The surface that the binder covered on its target, an HPt domain-containing protein from Arthrobacter sp. RIT-PI-e, was a mostly helical patch of aromatic and aliphatic side chains bordered by charged ones. The binder was a 73-residue minibinder. All structures were computed, and effects on binding were judged by a model rather than measured.

Target sequence: MAAPLLDRRVLEDMERDFPDSMVVARFADDFCATLQGKLDRLGAALGGSDRVDAHDAVLSLTSSAAMVGAQRLSQTARATERQIAAGDLEAAARSLALLCGCGIETRQELQRTYLTHH

Starting binder sequence: MSKREKYEEGFELLEEIAEKLEGDPGSSSRKYRFGLAFADNFLEEVESDDDPENDELIRAIRQLIRQIKALLQ

The predicted pose of the binder on its target:
Amino acid sequence: MAAPLLDRRVLEDMERDFPDSMVVARFADDFCATLQGKLDRLGAALGGSDRVDAHDAVLSLTSSAAMVGAQRLSQTARATERQIAAGDLEAAARSLALLCGCGIETRQELQRTYLTHH
Amino acid sequence: MSKREKYEEGFELLEEIAEKLEGDPGSSSRKYRFGLAFADNFLEEVESDDDPENDELIRAIRQLIRQIKALLQ
């Protein structure tokens, strides 16, 4: 019972909120370009047992994923966020592989759906 | 596109977001949170450059983030 990789209605709704604007397309491009960096920051923070930075990193990931419509990634990141908040950094570190795999699939799906100009 | 041109474009788009949010005070919290997520990604990109020539841009981005946060309910 996994959430979908991408709810395309999220970006479609946001384009209605910002008509005749490049902000939504730029956001989606930047999400794809920065996703690995967000995952790397989270991994480094968890590896160093830096709870504060791990929390900041996972919030950044959760927020970006939610706003691009990456529902599965966002849901997985929120679960990891709860583990960090509970102080269970080992569980959060174990979740990192799942986050990374979901991120790869999500980026691929976004790139496929944003090939409107080939 | 040069890095400078990319950053200039990104800042213009963030200004556009802030302007639209200010002009529509009844906006949903989702629209405000989108603006913050846009700015967060942009700030992270510019900060990762680790280049003191970006200090003015970083301060300006942070000012826009404060503006958007002040509008958020």

The binder's first helix lay against target Phe18, Met22, Val23 and Arg26, while its second ran from target Met14 across Phe27 to Lys38. Each design was made from the best one so far, the baseline, and compared with it.

The first design put aspartate in place of binder Asn41, which hydrogen-bonded to target Lys38 and Ser64. The substitution was predicted to be harmless, but with no gain it was not kept. Aspartate held on to Ser64 and formed a salt bridge with Lys38, perhaps only trading one good polar contact for another.

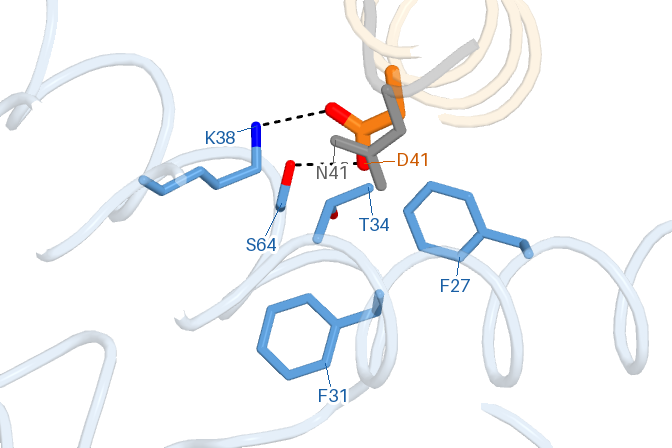
Aspartate in place of Asn41 near target Lys38 and Ser64, with the old side chain gray, the new one orange and target residues blue. These views use one predicted model apiece and draw its polar contacts as dashes; the text goes by what most predictions agree on, which may be fewer bonds.

Next came serine in place of binder Glu9, which formed a salt bridge with target Arg26, and glutamate in place of Asp40, which had no steady partner. The calculation was indifferent to the pair. Ser9 hydrogen-bonded to Arg26, possibly offsetting the lost charge, and Glu40 found no partner either.

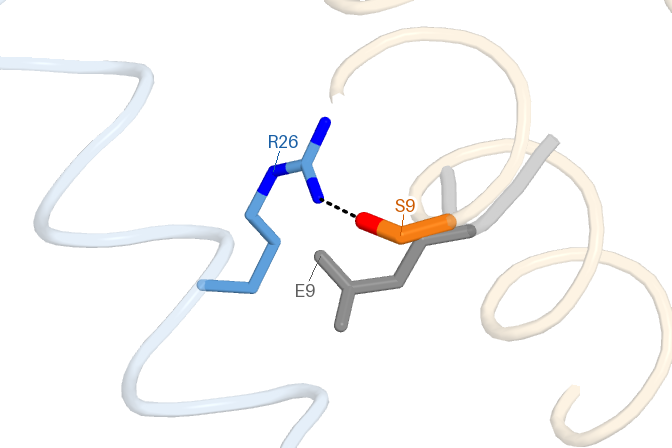
Serine in place of Glu9, with target Arg26.

Tyrosine was then tried in place of binder Arg33, which only grazed target Met67. This design was favored by the calculation and became the baseline. Tyrosine made equally little contact, so its own interactions did not explain the gain. In the new baseline, binder Asp40 reached target Lys38 and Ser60.

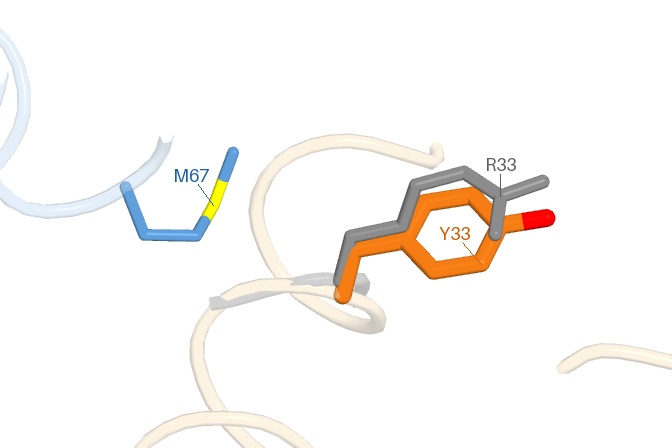
Tyrosine in place of Arg33, with target Met67.

Binder Phe38 rested against target Val23, Arg26 and Phe27. Tyrosine in its place was predicted to be very harmful. The ring stayed on Arg26 and Phe27 but left Val23, and binder Phe34 lost target Met67. The site probably had little room for an added hydroxyl, which is also costly to bury.

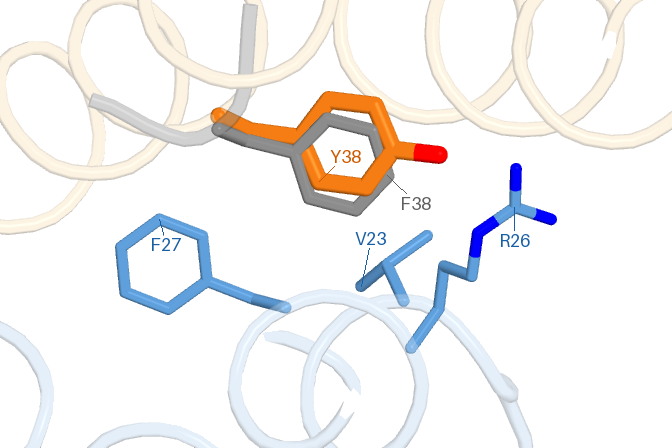
Tyrosine in place of Phe38, with target Val23, Arg26 and Phe27.

Another design had glycine in place of binder Ala37, whose methyl group sat against target Phe27 and Met67. The calculation strongly disfavored it. Glycine scarcely reached either residue, and binder Asn41 lost its bond to target Ser64. Removing the methyl likely left a gap and made the helix less stable.

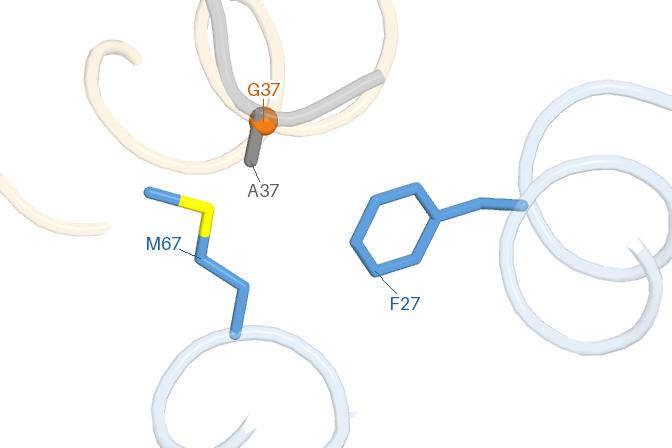
Glycine in place of Ala37, with target Phe27 and Met67.

Serine in place of binder Glu9, the partner of target Arg26, returned on its own. It was predicted to be harmless, and the baseline stood. This time serine hardly met Arg26, and binder Arg30 lost its salt bridges to target Asp13 and Asp17, suggesting that these peripheral charge pairs contributed little.

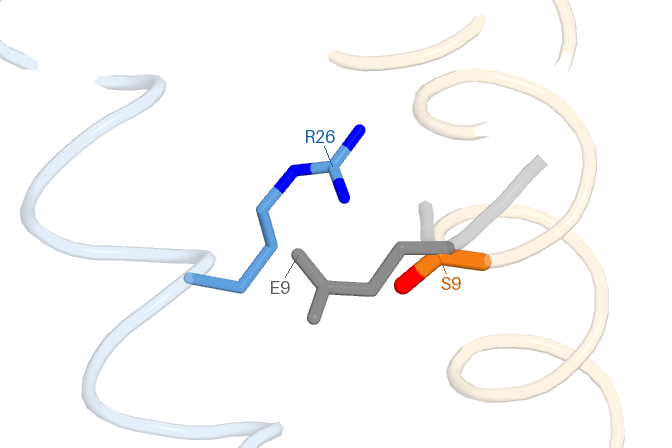
Serine in place of Glu9, beside target Arg26.

Aspartate in place of binder Phe34 was combined with leucine in place of Ala37. The phenylalanine had nestled among target Met14, Phe18, Val23, Val24, Phe27 and Met67, and the alanine against the last two. The pair was strongly disfavored, and the model could not place the binder reliably, so no new contacts could be read. A charge in that hydrophobic hollow was a plausible cause, though leucine might also have crowded the interface.

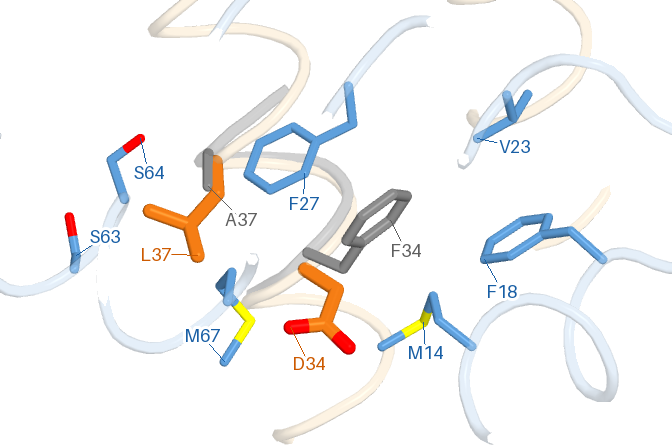
Aspartate in place of Phe34 and leucine in place of Ala37, laid onto the earlier design's pose near target Met14, Phe18, Phe27 and Met67.

The following design carried aspartate in place of binder Glu9, which paired with target Arg26, and leucine in place of Arg30, which paired with target Asp13 and Asp17 and leaned on Met14. Together they were predicted to be neutral. Asp9 only brushed Arg26, as Leu30 did Met14 and Met67. The lost salt bridges may have been worth little because water competes for exposed charges.

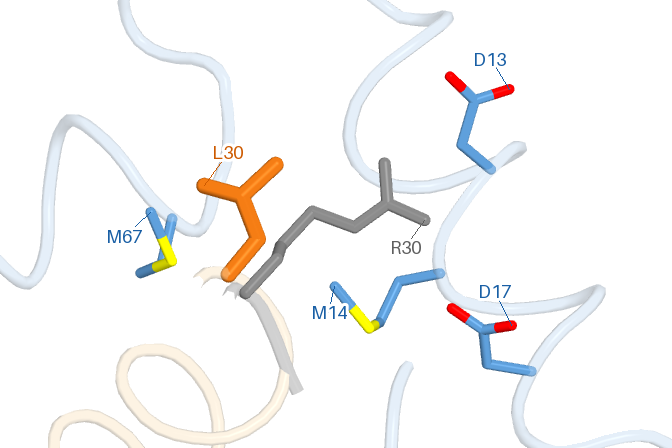
Leucine in place of Arg30, with target Asp13, Met14, Asp17 and Met67.

Binder Phe42 made only glancing contact with target Arg26 and Asp30. With arginine in its place, the design was heavily disfavored. Arginine formed a salt bridge with Asp30, but binder Lys6 lost its hold on target Arg26. The phenylalanine may have braced the binder's own helices, or the new positive charge may have sat poorly near Arg26.

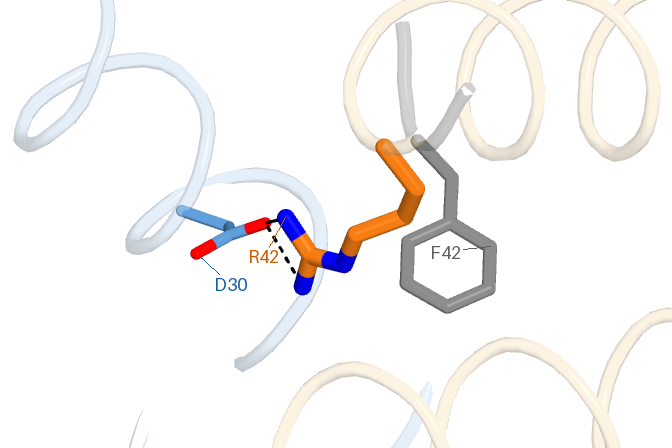
Arginine in place of Phe42 near target Asp30, with the old binder laid onto the new pose.

Tryptophan then went in place of binder Phe38, the ring against target Val23, Arg26 and Phe27. The calculation predicted it to be very harmful. Tryptophan hydrogen-bonded to the Val23 backbone and stayed against Arg26 and Phe27, but no longer packed with Val23, and the binder lost polar links to target Lys38 and Ser64. As with tyrosine, a larger, more polar ring seemed to fit badly.

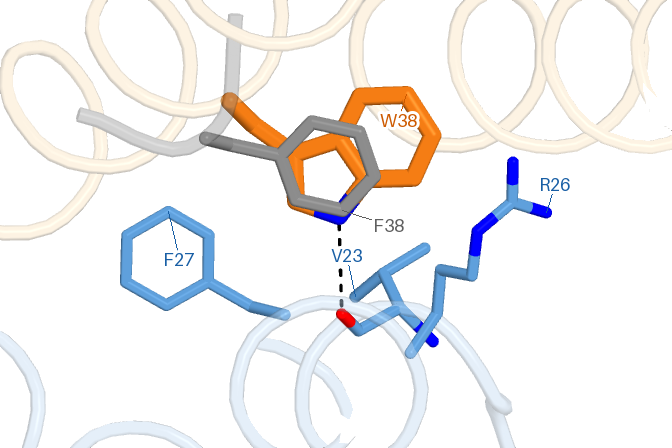
Tryptophan in place of Phe38, with target Val23, Arg26 and Phe27.

One design paired tyrosine in place of binder Lys6, which lay along target Arg26 and made a backbone hydrogen bond with it, and alanine in place of Lys31, which touched target Asp17. The combination was neither favored nor disfavored. Tyr6 added hydrogen bonds to Arg26 and Asp30, while Ala31 nearly lost Asp17 and binder Asp40 released target Lys38 and Ser60. Gains and losses may have cancelled.

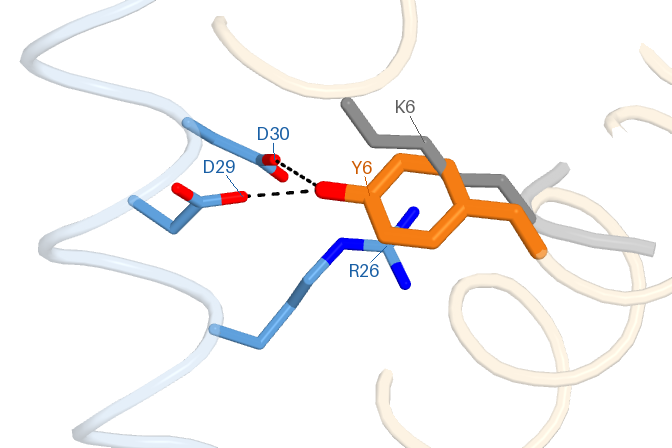
Tyrosine in place of Lys6, with target Arg26, Asp29 and Asp30.

Lysine in place of binder Arg30, which met target Asp13, Met14 and Asp17, came with valine in place of Ala37, the neighbor of target Phe27 and Met67. This design was predicted to be harmless and was not carried forward. Lys30 kept only Met14, while Val37 retained alanine's contacts and also reached Ser63 and Ser64. There appeared to be room for a slightly larger nonpolar group.

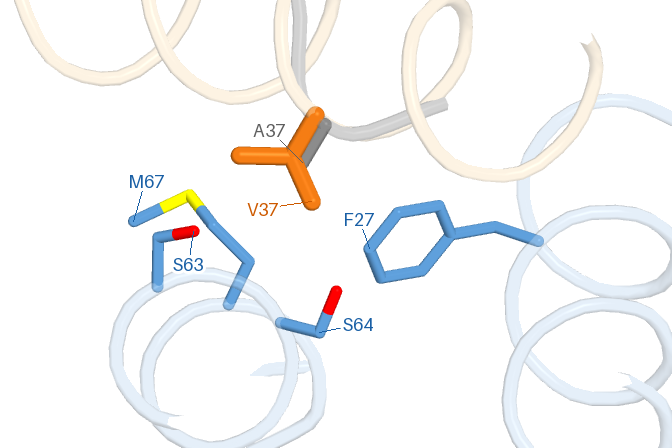
Valine in place of Ala37, with target Phe27, Ser63, Ser64 and Met67.

Binder Asp40 and Glu44 both formed salt bridges with target Lys38, and Asp40 also bonded to Ser60. Glutamate in place of Asp40, with valine in place of Glu44, was strongly disfavored by the calculation. Neither new residue held a steady contact, and binder Asn41 lost target Ser64. Leaving Lys38 without an acidic partner may have been costly, as may valine's poor fit to a helix; the two substitutions could not be separated.

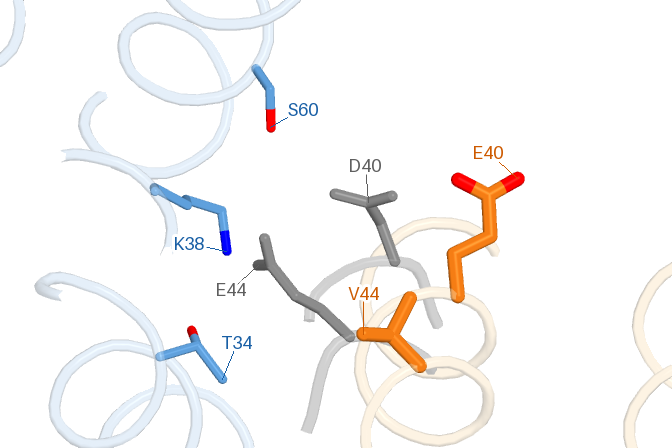
Valine in place of Glu44 and glutamate in place of Asp40, with target Thr34, Lys38 and Ser60.

Threonine in place of binder Glu9 again altered the partner of target Arg26. The predicted effect was negligible. Like aspartate, threonine scarcely reached the arginine, further evidence that this salt bridge was dispensable.

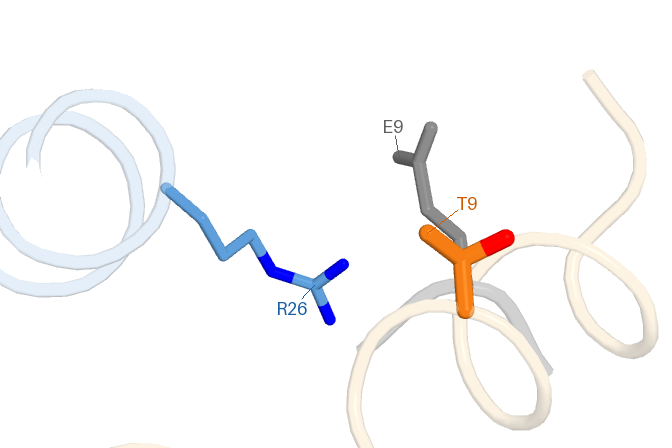
Threonine in place of Glu9, with target Arg26.

Glutamine was put in place of binder Glu15, which had no steady target contact, and leucine in place of Glu45, which sat near the like charge of target Asp30. The pair was predicted to be helpful, and both joined Tyr33 in a new baseline. Leu45 settled against target Thr34 and Gln15 stayed clear of the target, while binder Asp40 let go of target Lys38 and Ser60. Exchanging repulsion for nonpolar contact was a likely reason for the gain, although neither substitution was tested alone.

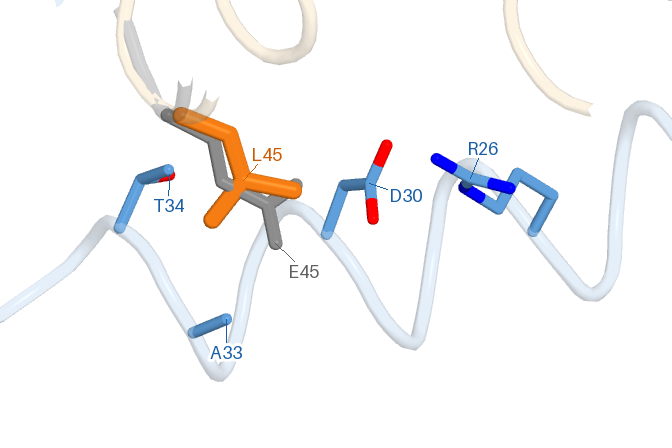
Leucine in place of Glu45, with target Arg26, Asp30, Ala33 and Thr34.

In this baseline, binder Glu44 lay against target Thr34 and formed a salt bridge with Lys38. Alanine in its place was predicted to be harmless, though no improvement. Alanine only skimmed Thr34, but binder Asp40 regained Lys38 and Ser60, suggesting that either acid could serve the lysine.

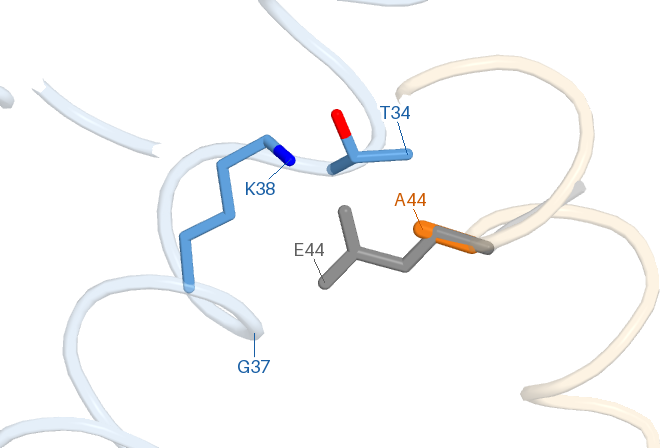
Alanine in place of Glu44, with target Thr34, Gly37 and Lys38.

Isoleucine in place of binder Leu13, which contacted target Met22, Val23 and Arg26, was tried with tyrosine in place of Phe38, which contacted Val23, Arg26 and Phe27. The calculation disfavored this design. Ile13 kept leucine's partners, but Tyr38 again left Val23, and binder Glu16 lost its hydrogen bond to target Ser21. Having been disfavored alone, tyrosine was the likelier cause.

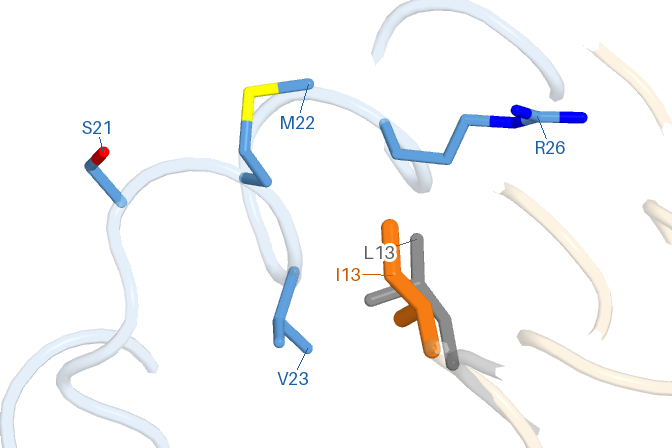
Isoleucine in place of Leu13, with target Ser21, Met22, Val23 and Arg26.

The best design overall therefore had glutamine in place of Glu15, tyrosine in place of Arg33 and leucine in place of Glu45. It was favored over the start, and its interface was predicted with confidence.

Final binder sequence: MSKREKYEEGFELLQEIAEKLEGDPGSSSRKYYFGLAFADNFLELVESDDDPENDELIRAIRQLIRQIKALLQ

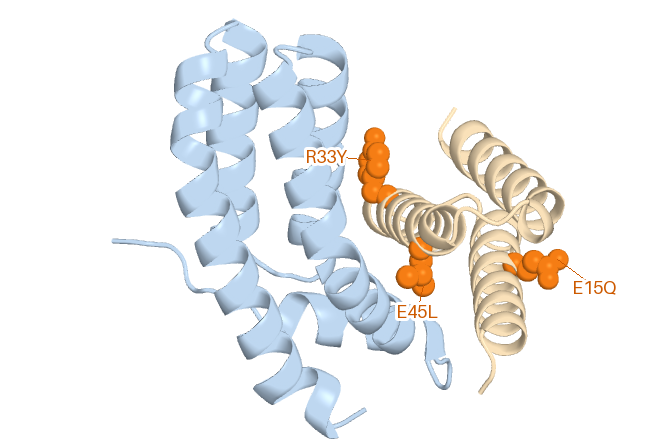
The final complex, with the target pale blue, the binder pale orange and side chains that differ from the start as orange spheres.

Against this target, the predictions favored a closely fitted hydrophobic center: binder Phe34 in the hollow around target Met14, Phe18 and Phe27, Phe38 against Val23, and a small nonpolar residue, alanine or possibly valine, at position 37. Binder Leu13 and Ile17 extended that contact over target Val23. Toward the edges, they favored tyrosine at binder position 33, leucine at 45 together with glutamine at 15, and apparently an acid at 40 or 44 for target Lys38. Binder positions 6, 9, 30 and 31 tolerated the changes tried, and extra polar bonds did not by themselves bring a predicted gain. The choices to avoid were tyrosine or tryptophan at binder position 38, glycine at 37, arginine at 42 and, probably, a charge at 34.